Our target is a response regulator from Aquimarina, or possibly a single domain of one. The site is a patch of helices, strands and loops, rich in lysine and arginine.

Here is the target: MKGIIKCILLINEDRSHNFLNQYRLLKYCELGNIQKVASGVEALEYLKKVKQNPTLKPDLILLNTHMPSMNGVEFLTKFTALDIKIIRNIKIIMLADSKNKNESKKTLQHRHVIDVIQKPLTPDKVDDLFRKHFFIELGG

And here is our starting binder, an antibody Fv: VH: QVQLKESGPGLVAPSQSLSITCTVSGFSLTDYVVNWIRQPPGKGLEWLGMIEFERNIRYNSALKSRLSITKDNSKSQVFLKMNSLQTDDTARYYCARPPEPGGRRFNFAYWGQGTLVTVSA VL: DIQMTQTTSSLSASLGDRVTISCRASHDVSFKLNWYQQKPDGTLKLLIYYSDFFQSGVPSRFSGSGSGTDYSLTISNLEQEDVATYFCQQNQRAPFTFGGGTKLEIK

Structure prediction before any mutation:
Amino acid sequence: MKGIIKCILLINEDRSHNFLNQYRLLKYCELGNIQKVASGVEALEYLKKVKQNPTLKPDLILLNTHMPSMNGVEFLTKFTALDIKIIRNIKIIMLADSKNKNESKKTLQHRHVIDVIQKPLTPDKVDDLFRKHFFIELGG
Amino acid sequence: QVQLKESGPGLVAPSQSLSITCTVSGFSLTDYVVNWIRQPPGKGLEWLGMIEFERNIRYNSALKSRLSITKDNSKSQVFLKMNSLQTDDTARYYCARPPEPGGRRFNFAYWGQGTLVTVSA
Amino acid sequence: DIQMTQTTSSLSASLGDRVTISCRASHDVSFKLNWYQQKPDGTLKLLIYYSDFFQSGVPSRFSGSGSGTDYSLTISNLEQEDVATYFCQQNQRAPFTFGGGTKLEIK
Repeated sequence: MKGIIKCILLINEDRSHNFLNQYRLLKYCELGNIQKVASGVEALEYLKKVKQNPTLKPDLILLNTHMPSMNGVEFLTKFTALDIKIIRNIKIIMLADSKNKNESKKTLQHRHVIDVIQKPLTPDKVDDLFRKHFFIELGG
Repeated sequence: QVQLKESGPGLVAPSQSLSITCTVSGFSLTDYVVNWIRQPPGKGLEWLGMIEFERNIRYNSALKSRLSITKDNSKSQVFLKMNSLQTDDTARYYCARPPEPGGRRFNFAYWGQGTLVTVSA
Repeated sequence: DIQMTQTTSSLSASLGDRVTISCRASHDVSFKLNWYQQKPDGTLKLLIYYSDFFQSGVPSRFSGSGSGTDYSLTISNLEQEDVATYFCQQNQRAPFTFGGGTKLEIK
């Protein structure tokens, strides 16, 4: 069976851009299951619902390292405090820009952070992350 | 104290199969990926593949048809098998672990001492 | 595949010298470039990860730099224990390839 994942959670505080490549992400998700939240706080609230409804559990979380209301580093701390049954095996990728490269690189020490990707998240970068971390290639 | 130790056959004839065991201590295979790397005598390093805590396996595509990586979590052992050996498969074979389970999982922080495998008639 | 090139295969220097070892990638590796030390007995150690971060326990006389496709390892105040072969490695894209190595010797 061709491997695709079941759910992506996007934490996107800026709805006008930076997730331009959601179309490419849809090709890697079963039934296009991309869940979007506007903040780290909303993401934590979403994740608490997974205990009662496991179909909501994301395989992948994408977030900016710098977010105005809850910084990505603060989110990671609070994420780690959630029930291990909720967060086990969730993979996190941080999206970085030029101003937060070093802060972003340090997040790789976090157990659930598997990569840091320089914005913008282009189609090629989407394909690369699924090939590298989920062992998935879209056929040619 | 994180330790990895490779154990292999030493000498193997061409066309036969290679089996190497990596025995680990100081950490659980359910928490960490293990990578395999080899080095032909006097040459550079070649990544062979990895096995993840959920038994997800990635191989170097150049060798994929001949490689098998498996593990036994309860015995703290990871196994490398390579079929159809040729003399240019002579190398020191290493297992390696990253510093953390996360994004540094292809950063090889802890290495075994390696085991030399010679493929010779 | 991303090819990693270390054009200098061996290098001789005196104790106390400053040496720089270069590594070039065929494609952008976006800081995902590591440096390893292999002692003459074959033991391997990660020195630098992600271009310029120190692995725990690495002496401060080692430093890394670079971006994109061009990276370097600098050893200041060279000591006898630094006799080794140094490899770069990219982890941007599988297969996670290594440079050919630069063997460092003391005169």

H: and L: mark heavy and light chain residues, numbered sequentially along each chain, and unprefixed residues are the target's. All structures and binding effects are model predictions, and experiments might show otherwise. Each mutant is built on the best design so far, the parent sequence, and compared with it.

We begin with H:D31→W + H:R104→L + L:F53→L. The aspartate has no steady partner, the arginine rests on L108, and the phenylalanine lies against K105 and K106. Following these swaps, the complex is predicted to be less stable. H:W31 reaches R111 and H:L104 keeps L108, but L:L53 loses K106. That smaller footprint may contribute, along with a lost hydrogen bond from H:R58 to the R131 backbone.

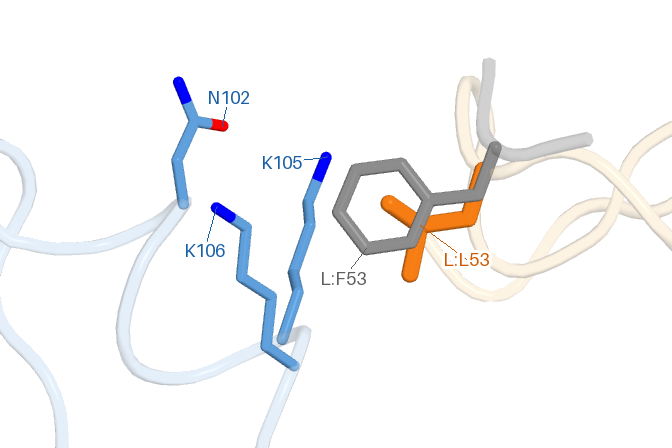
L:F53→L beside N102, K105 and K106, with the old side chain gray, the new one orange and target residues blue. These views use one predicted model apiece and draw its polar contacts as dashes; only those that persist from model to model count as bonds in the text.

Next is H:E52→T + H:N56→S + L:Q92→K. The glutamate forms a salt bridge with K91, the asparagine touches F135, and the glutamine grazes K132. This yields a far looser predicted binder. The mutant cannot be placed reliably, so we can only infer that removing an acid and adding a lysine suits this basic surface poorly.

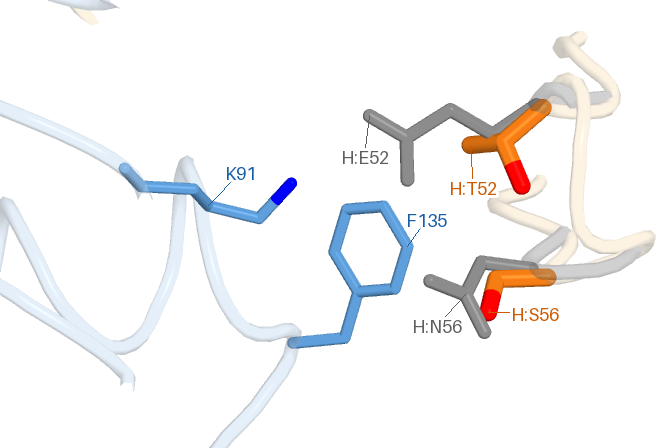
H:N56→S + H:E52→T, laid onto the parent's pose near K91 and F135.

Now consider L:Y50→G + L:D52→Y + L:Q92→S. The tyrosine contacts K105 and L108, the aspartate pairs with K105, and the glutamine brushes K132. In this mutant, the modelled hold on the target is much weaker. Again no dependable pose emerges, though removing two partners of K105 is a plausible cause.

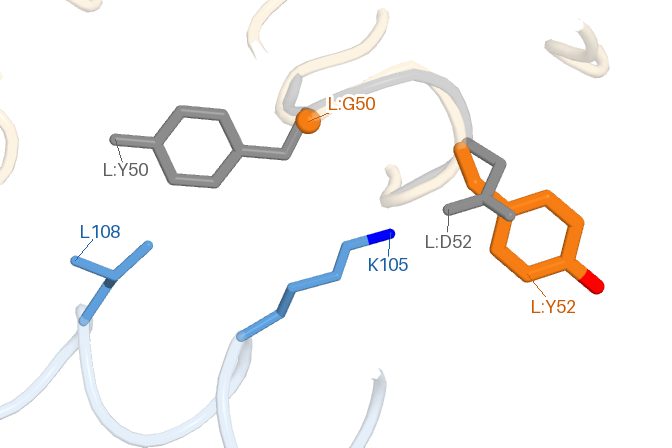
L:D52→Y + L:Y50→G, laid onto the parent's pose near K105 and L108.

In H:T30→E + L:Q92→D + L:F96→Y, the threonine has no lasting contact, the glutamine skims K132, and the phenylalanine presses against that lysine. The computed complex is more stable, and this becomes the parent sequence. L:D92 forms a salt bridge with K132, while L:Y96 touches only lightly and H:E30 remains unpartnered. The pose shifts, pairing H:D31 with R88. Better charge matching probably helps, though no swap is tested alone.

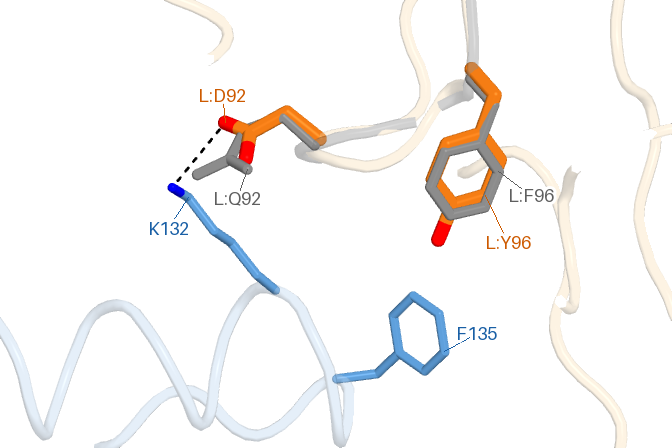
L:Q92→D + L:F96→Y near K132 and F135, with the old binder laid onto the new pose.

From there we try H:M50→Y + H:P101→Y + H:F106→I. The methionine and phenylalanine both sit against F135, and the proline just reaches R111. The result is a much looser binder in the prediction. The pose moves, H:Y101 only brushes Q109 and R111, and the other two positions lose steady contact. Leaving F135 less covered is the likely cost.

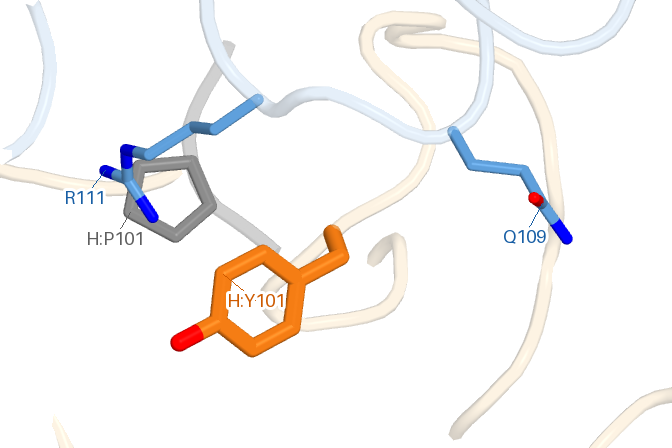
H:P101→Y near Q109 and R111, with the old binder superimposed.

Take H:F53→D + H:G102→N + L:A94→L. The phenylalanine leans on N89, while the glycine and alanine graze R111 and F135, respectively. The predicted hold is far weaker. H:D53 leaves N89, H:N102 hydrogen-bonds to H112, and L:L94 meets R131. However, L:D92 loses its salt bridge to K132, which may outweigh those gains.

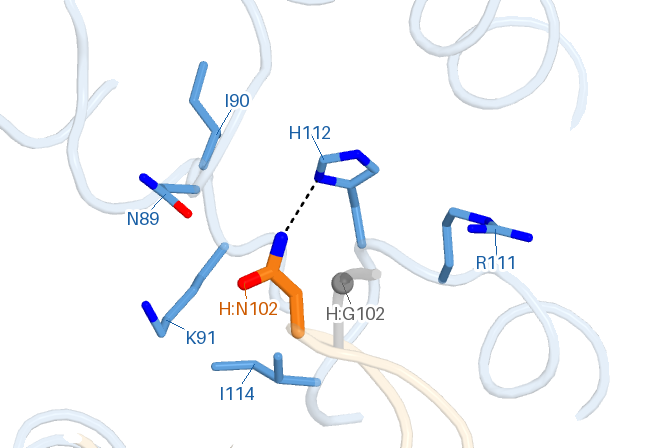
H:G102→N with N89, K91, R111 and H112.

With H:G103→S + H:F106→W + L:Y50→K, we replace a glycine bonded backbone to backbone with R111, a ring on F135, and a tyrosine engaging K105 and L108. The modelled complex is much less stable. H:W106 keeps F135, but the pose shifts and the other two retain only faint contacts. Their lost backbone hydrogen bonds probably matter, as may the added positive charge.

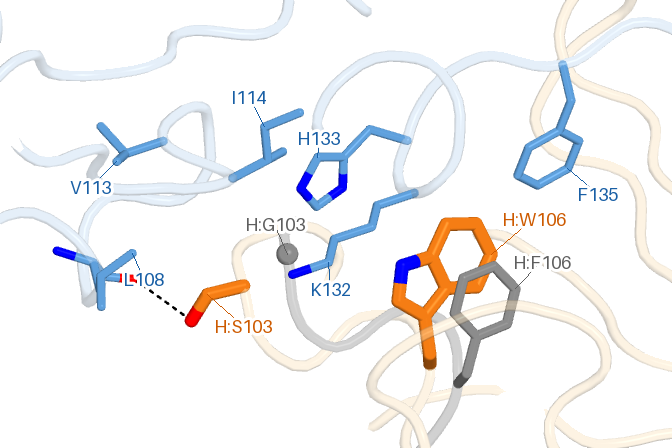
H:G103→S + H:F106→W near L108, I114 and F135, with the old binder superimposed.

H:F53→D + H:N56→I + H:R58→A all fall in the second heavy-chain binding loop. The phenylalanine touches N89, the asparagine now has no steady partner, and the arginine lies on F135. This yields a tighter predicted binder, our new parent sequence. H:I56 and H:A58 both contact F135, H:D53 is unpartnered, and H:R55 gains packing and a hydrogen bond at I4. A more nonpolar setting for F135 is the likely benefit. H:F53→D has now appeared in both a gain and a loss, so its own effect is unclear.

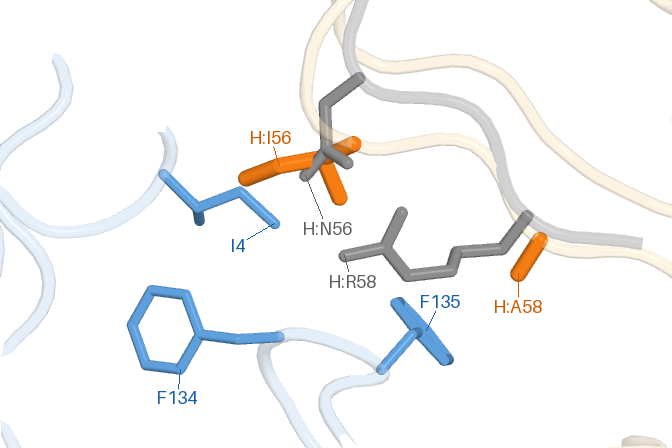
H:N56→I + H:R58→A near I4, F134 and F135, with the old binder superimposed.

We turn to H:I56→L + L:F53→I + L:R93→Y. The isoleucine touches F135, the phenylalanine spans K105 and Q109, and the arginine pairs with D128 despite sitting near R131 and K132. The computed hold is weaker. H:L56 adds F134 and L:Y93 lies against R131 and K132, but L:I53 keeps only Q109. The new packing apparently cannot repay the lost D128 salt bridge and K105 contacts.

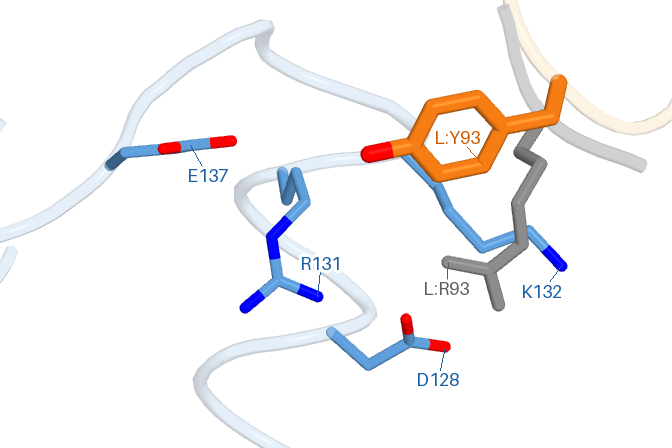
L:R93→Y with D128, R131 and K132.

What about H:M50→I + H:R55→L + H:F106→Y? The methionine and phenylalanine contact F135, and the arginine hydrogen-bonds to the I4 backbone. The complex is predicted to be far less stable. H:I50 keeps F135, but H:L55 merely brushes K2 and H:Y106 turns to K132. The shifted pose loses the R88 salt bridge and hydrogen bonds to the R111 and Q109 backbones, which could explain the size of the drop.

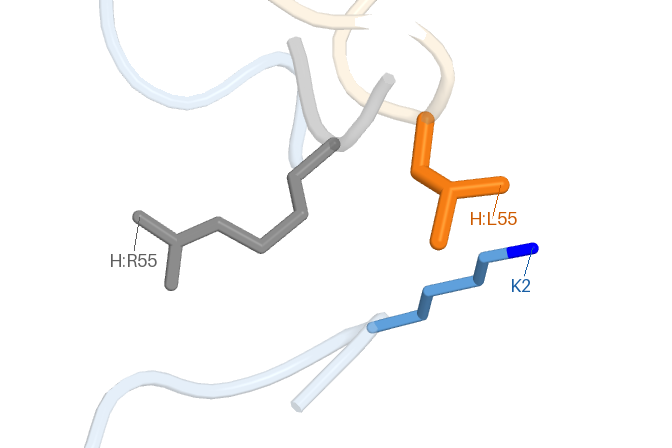
H:R55→L near K2, with the old binder superimposed.

In L:F53→I + L:R93→Y + L:Y96→W, the phenylalanine covers K105 and Q109, the arginine pairs with D128, and the tyrosine skims K132 and F135. We get a much looser modelled binder. L:W96 settles on F135, but L:Y93 has no steady contact and L:I53 loses K105. Both mutants with those last two swaps fall behind, suggesting that D128, K105 or both need their partners.

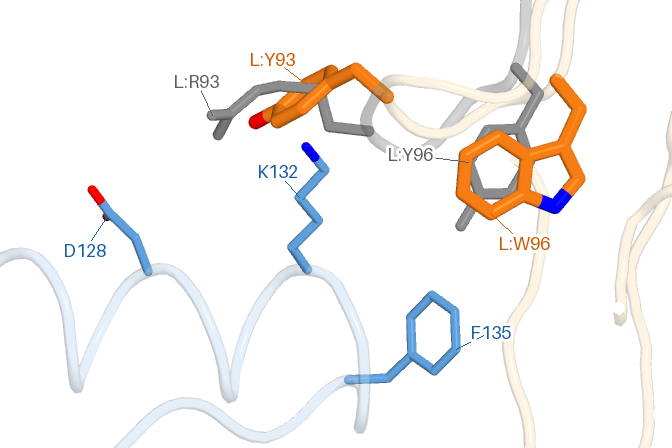
L:R93→Y + L:Y96→W with D128, K132 and F135.

Then comes L:F31→I + L:K32→R + L:Y96→T. The phenylalanine rests on K105 and L108, the lysine pairs with D115, and the tyrosine lightly touches K132 and F135. The expected hold is far weaker. L:R32 keeps the salt bridge and adds a hydrogen bond to the V116 backbone, but L:I31 loses L108 and L:T96 falls out of contact. Shrinking two aromatics may be responsible, together with the loss of L:Y50's hydrogen bond to K105.

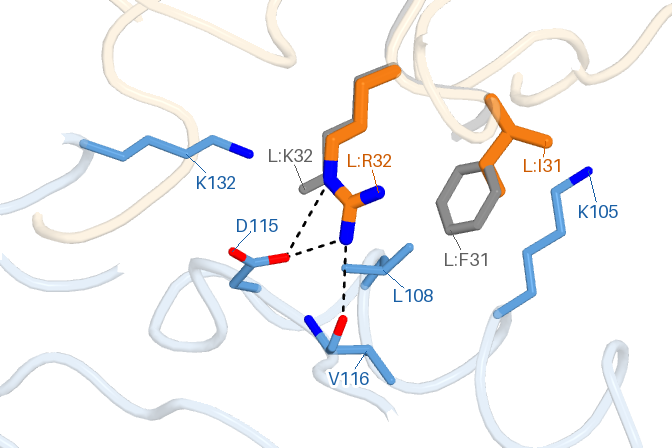
L:K32→R + L:F31→I with K105, L108, D115 and V116.

H:D31→M + L:K32→E + L:F53→Y changes the salt-bridge partners of R88 and D115, and the ring over K105 and Q109. The computed complex is less stable. L:Y53 keeps its packing and hydrogen-bonds to the K105 backbone, but H:M31 merely rests on R88 and L:E32 disengages. Losing both salt bridges probably dominates, and D115 may repel the glutamate.

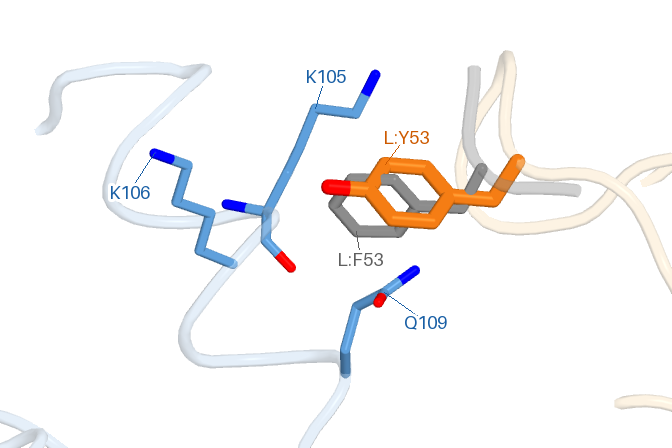
L:F53→Y with K105, K106 and Q109.

Now take H:I56→F + H:G103→I + L:Y49→T. The isoleucine sits on F135, the glycine bonds to the R111 backbone, and the framework tyrosine grazes Q109. This yields a looser predicted binder. H:F56 moves to I5 and F134, L:T49 loses contact, and H:I103 packs widely, including against K91, H112 and I114, but without the backbone bond. Extra bulk seems a poor trade for that bond and for coverage of F135.

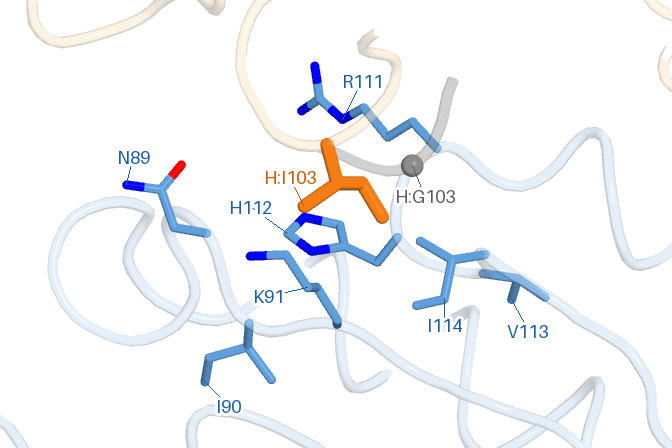
H:G103→I with N89, K91, R111, H112 and I114.

In H:D31→S + H:A58→L + L:F53→L, the aspartate pairs with R88, the alanine touches F135, and the phenylalanine meets K105 and Q109. The modelled hold is weaker. H:L58 keeps F135, but H:S31 only brushes N89 and L:L53 loses K105. The likely costs are that packing and the salt bridges to R88 and, indirectly, D128.

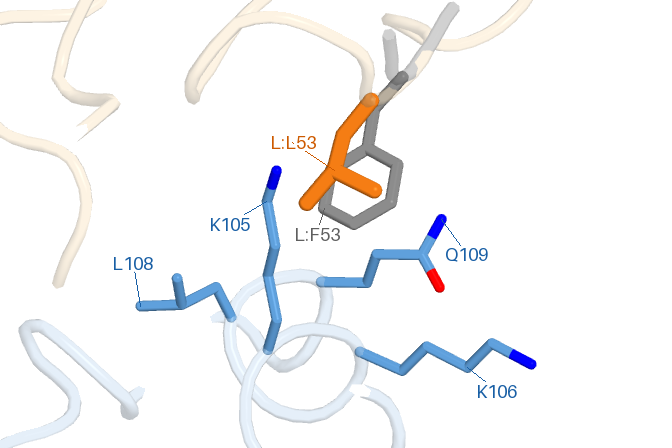
L:F53→L with K105, K106, L108 and Q109.

So the best design combines H:T30→E + L:Q92→D + L:F96→Y with H:F53→D + H:N56→I + H:R58→A. It is predicted to bind far better than the start, with a confidently modelled interface.

Here is its sequence: VH: QVQLKESGPGLVAPSQSLSITCTVSGFSLEDYVVNWIRQPPGKGLEWLGMIEDERIIAYNSALKSRLSITKDNSKSQVFLKMNSLQTDDTARYYCARPPEPGGRRFNFAYWGQGTLVTVSA VL: DIQMTQTTSSLSASLGDRVTISCRASHDVSFKLNWYQQKPDGTLKLLIYYSDFFQSGVPSRFSGSGSGTDYSLTISNLEQEDVATYFCQQNDRAPYTFGGGTKLEIK

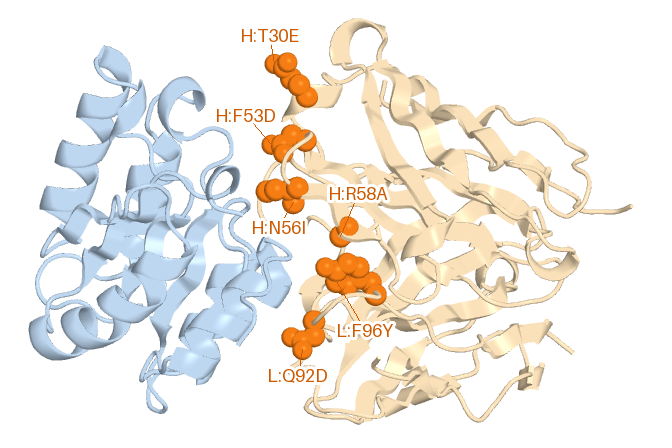
The final complex, target pale blue and binder pale orange, with side chains that differ from the start as orange spheres.

What does this target want? Because swaps come in groups, preferences at single positions are inferences. The predictions favor acids at H:31, H:52, L:52 and L:92, facing R88, K91, K105 and K132, and bases at L:32 and L:93, facing D115 and D128. They favor nonpolar side chains around F135, namely H:M50, H:I56, H:A58 and H:F106, and aromatics at L:31, L:50 and L:53 along the K105 to Q109 helix. They also favor glycine at H:103, where backbone meets backbone. They disfavor trading salt bridges for packing, shrinking those aromatics, adding lysines near this basic surface, and adding bulk to the third heavy-chain binding loop.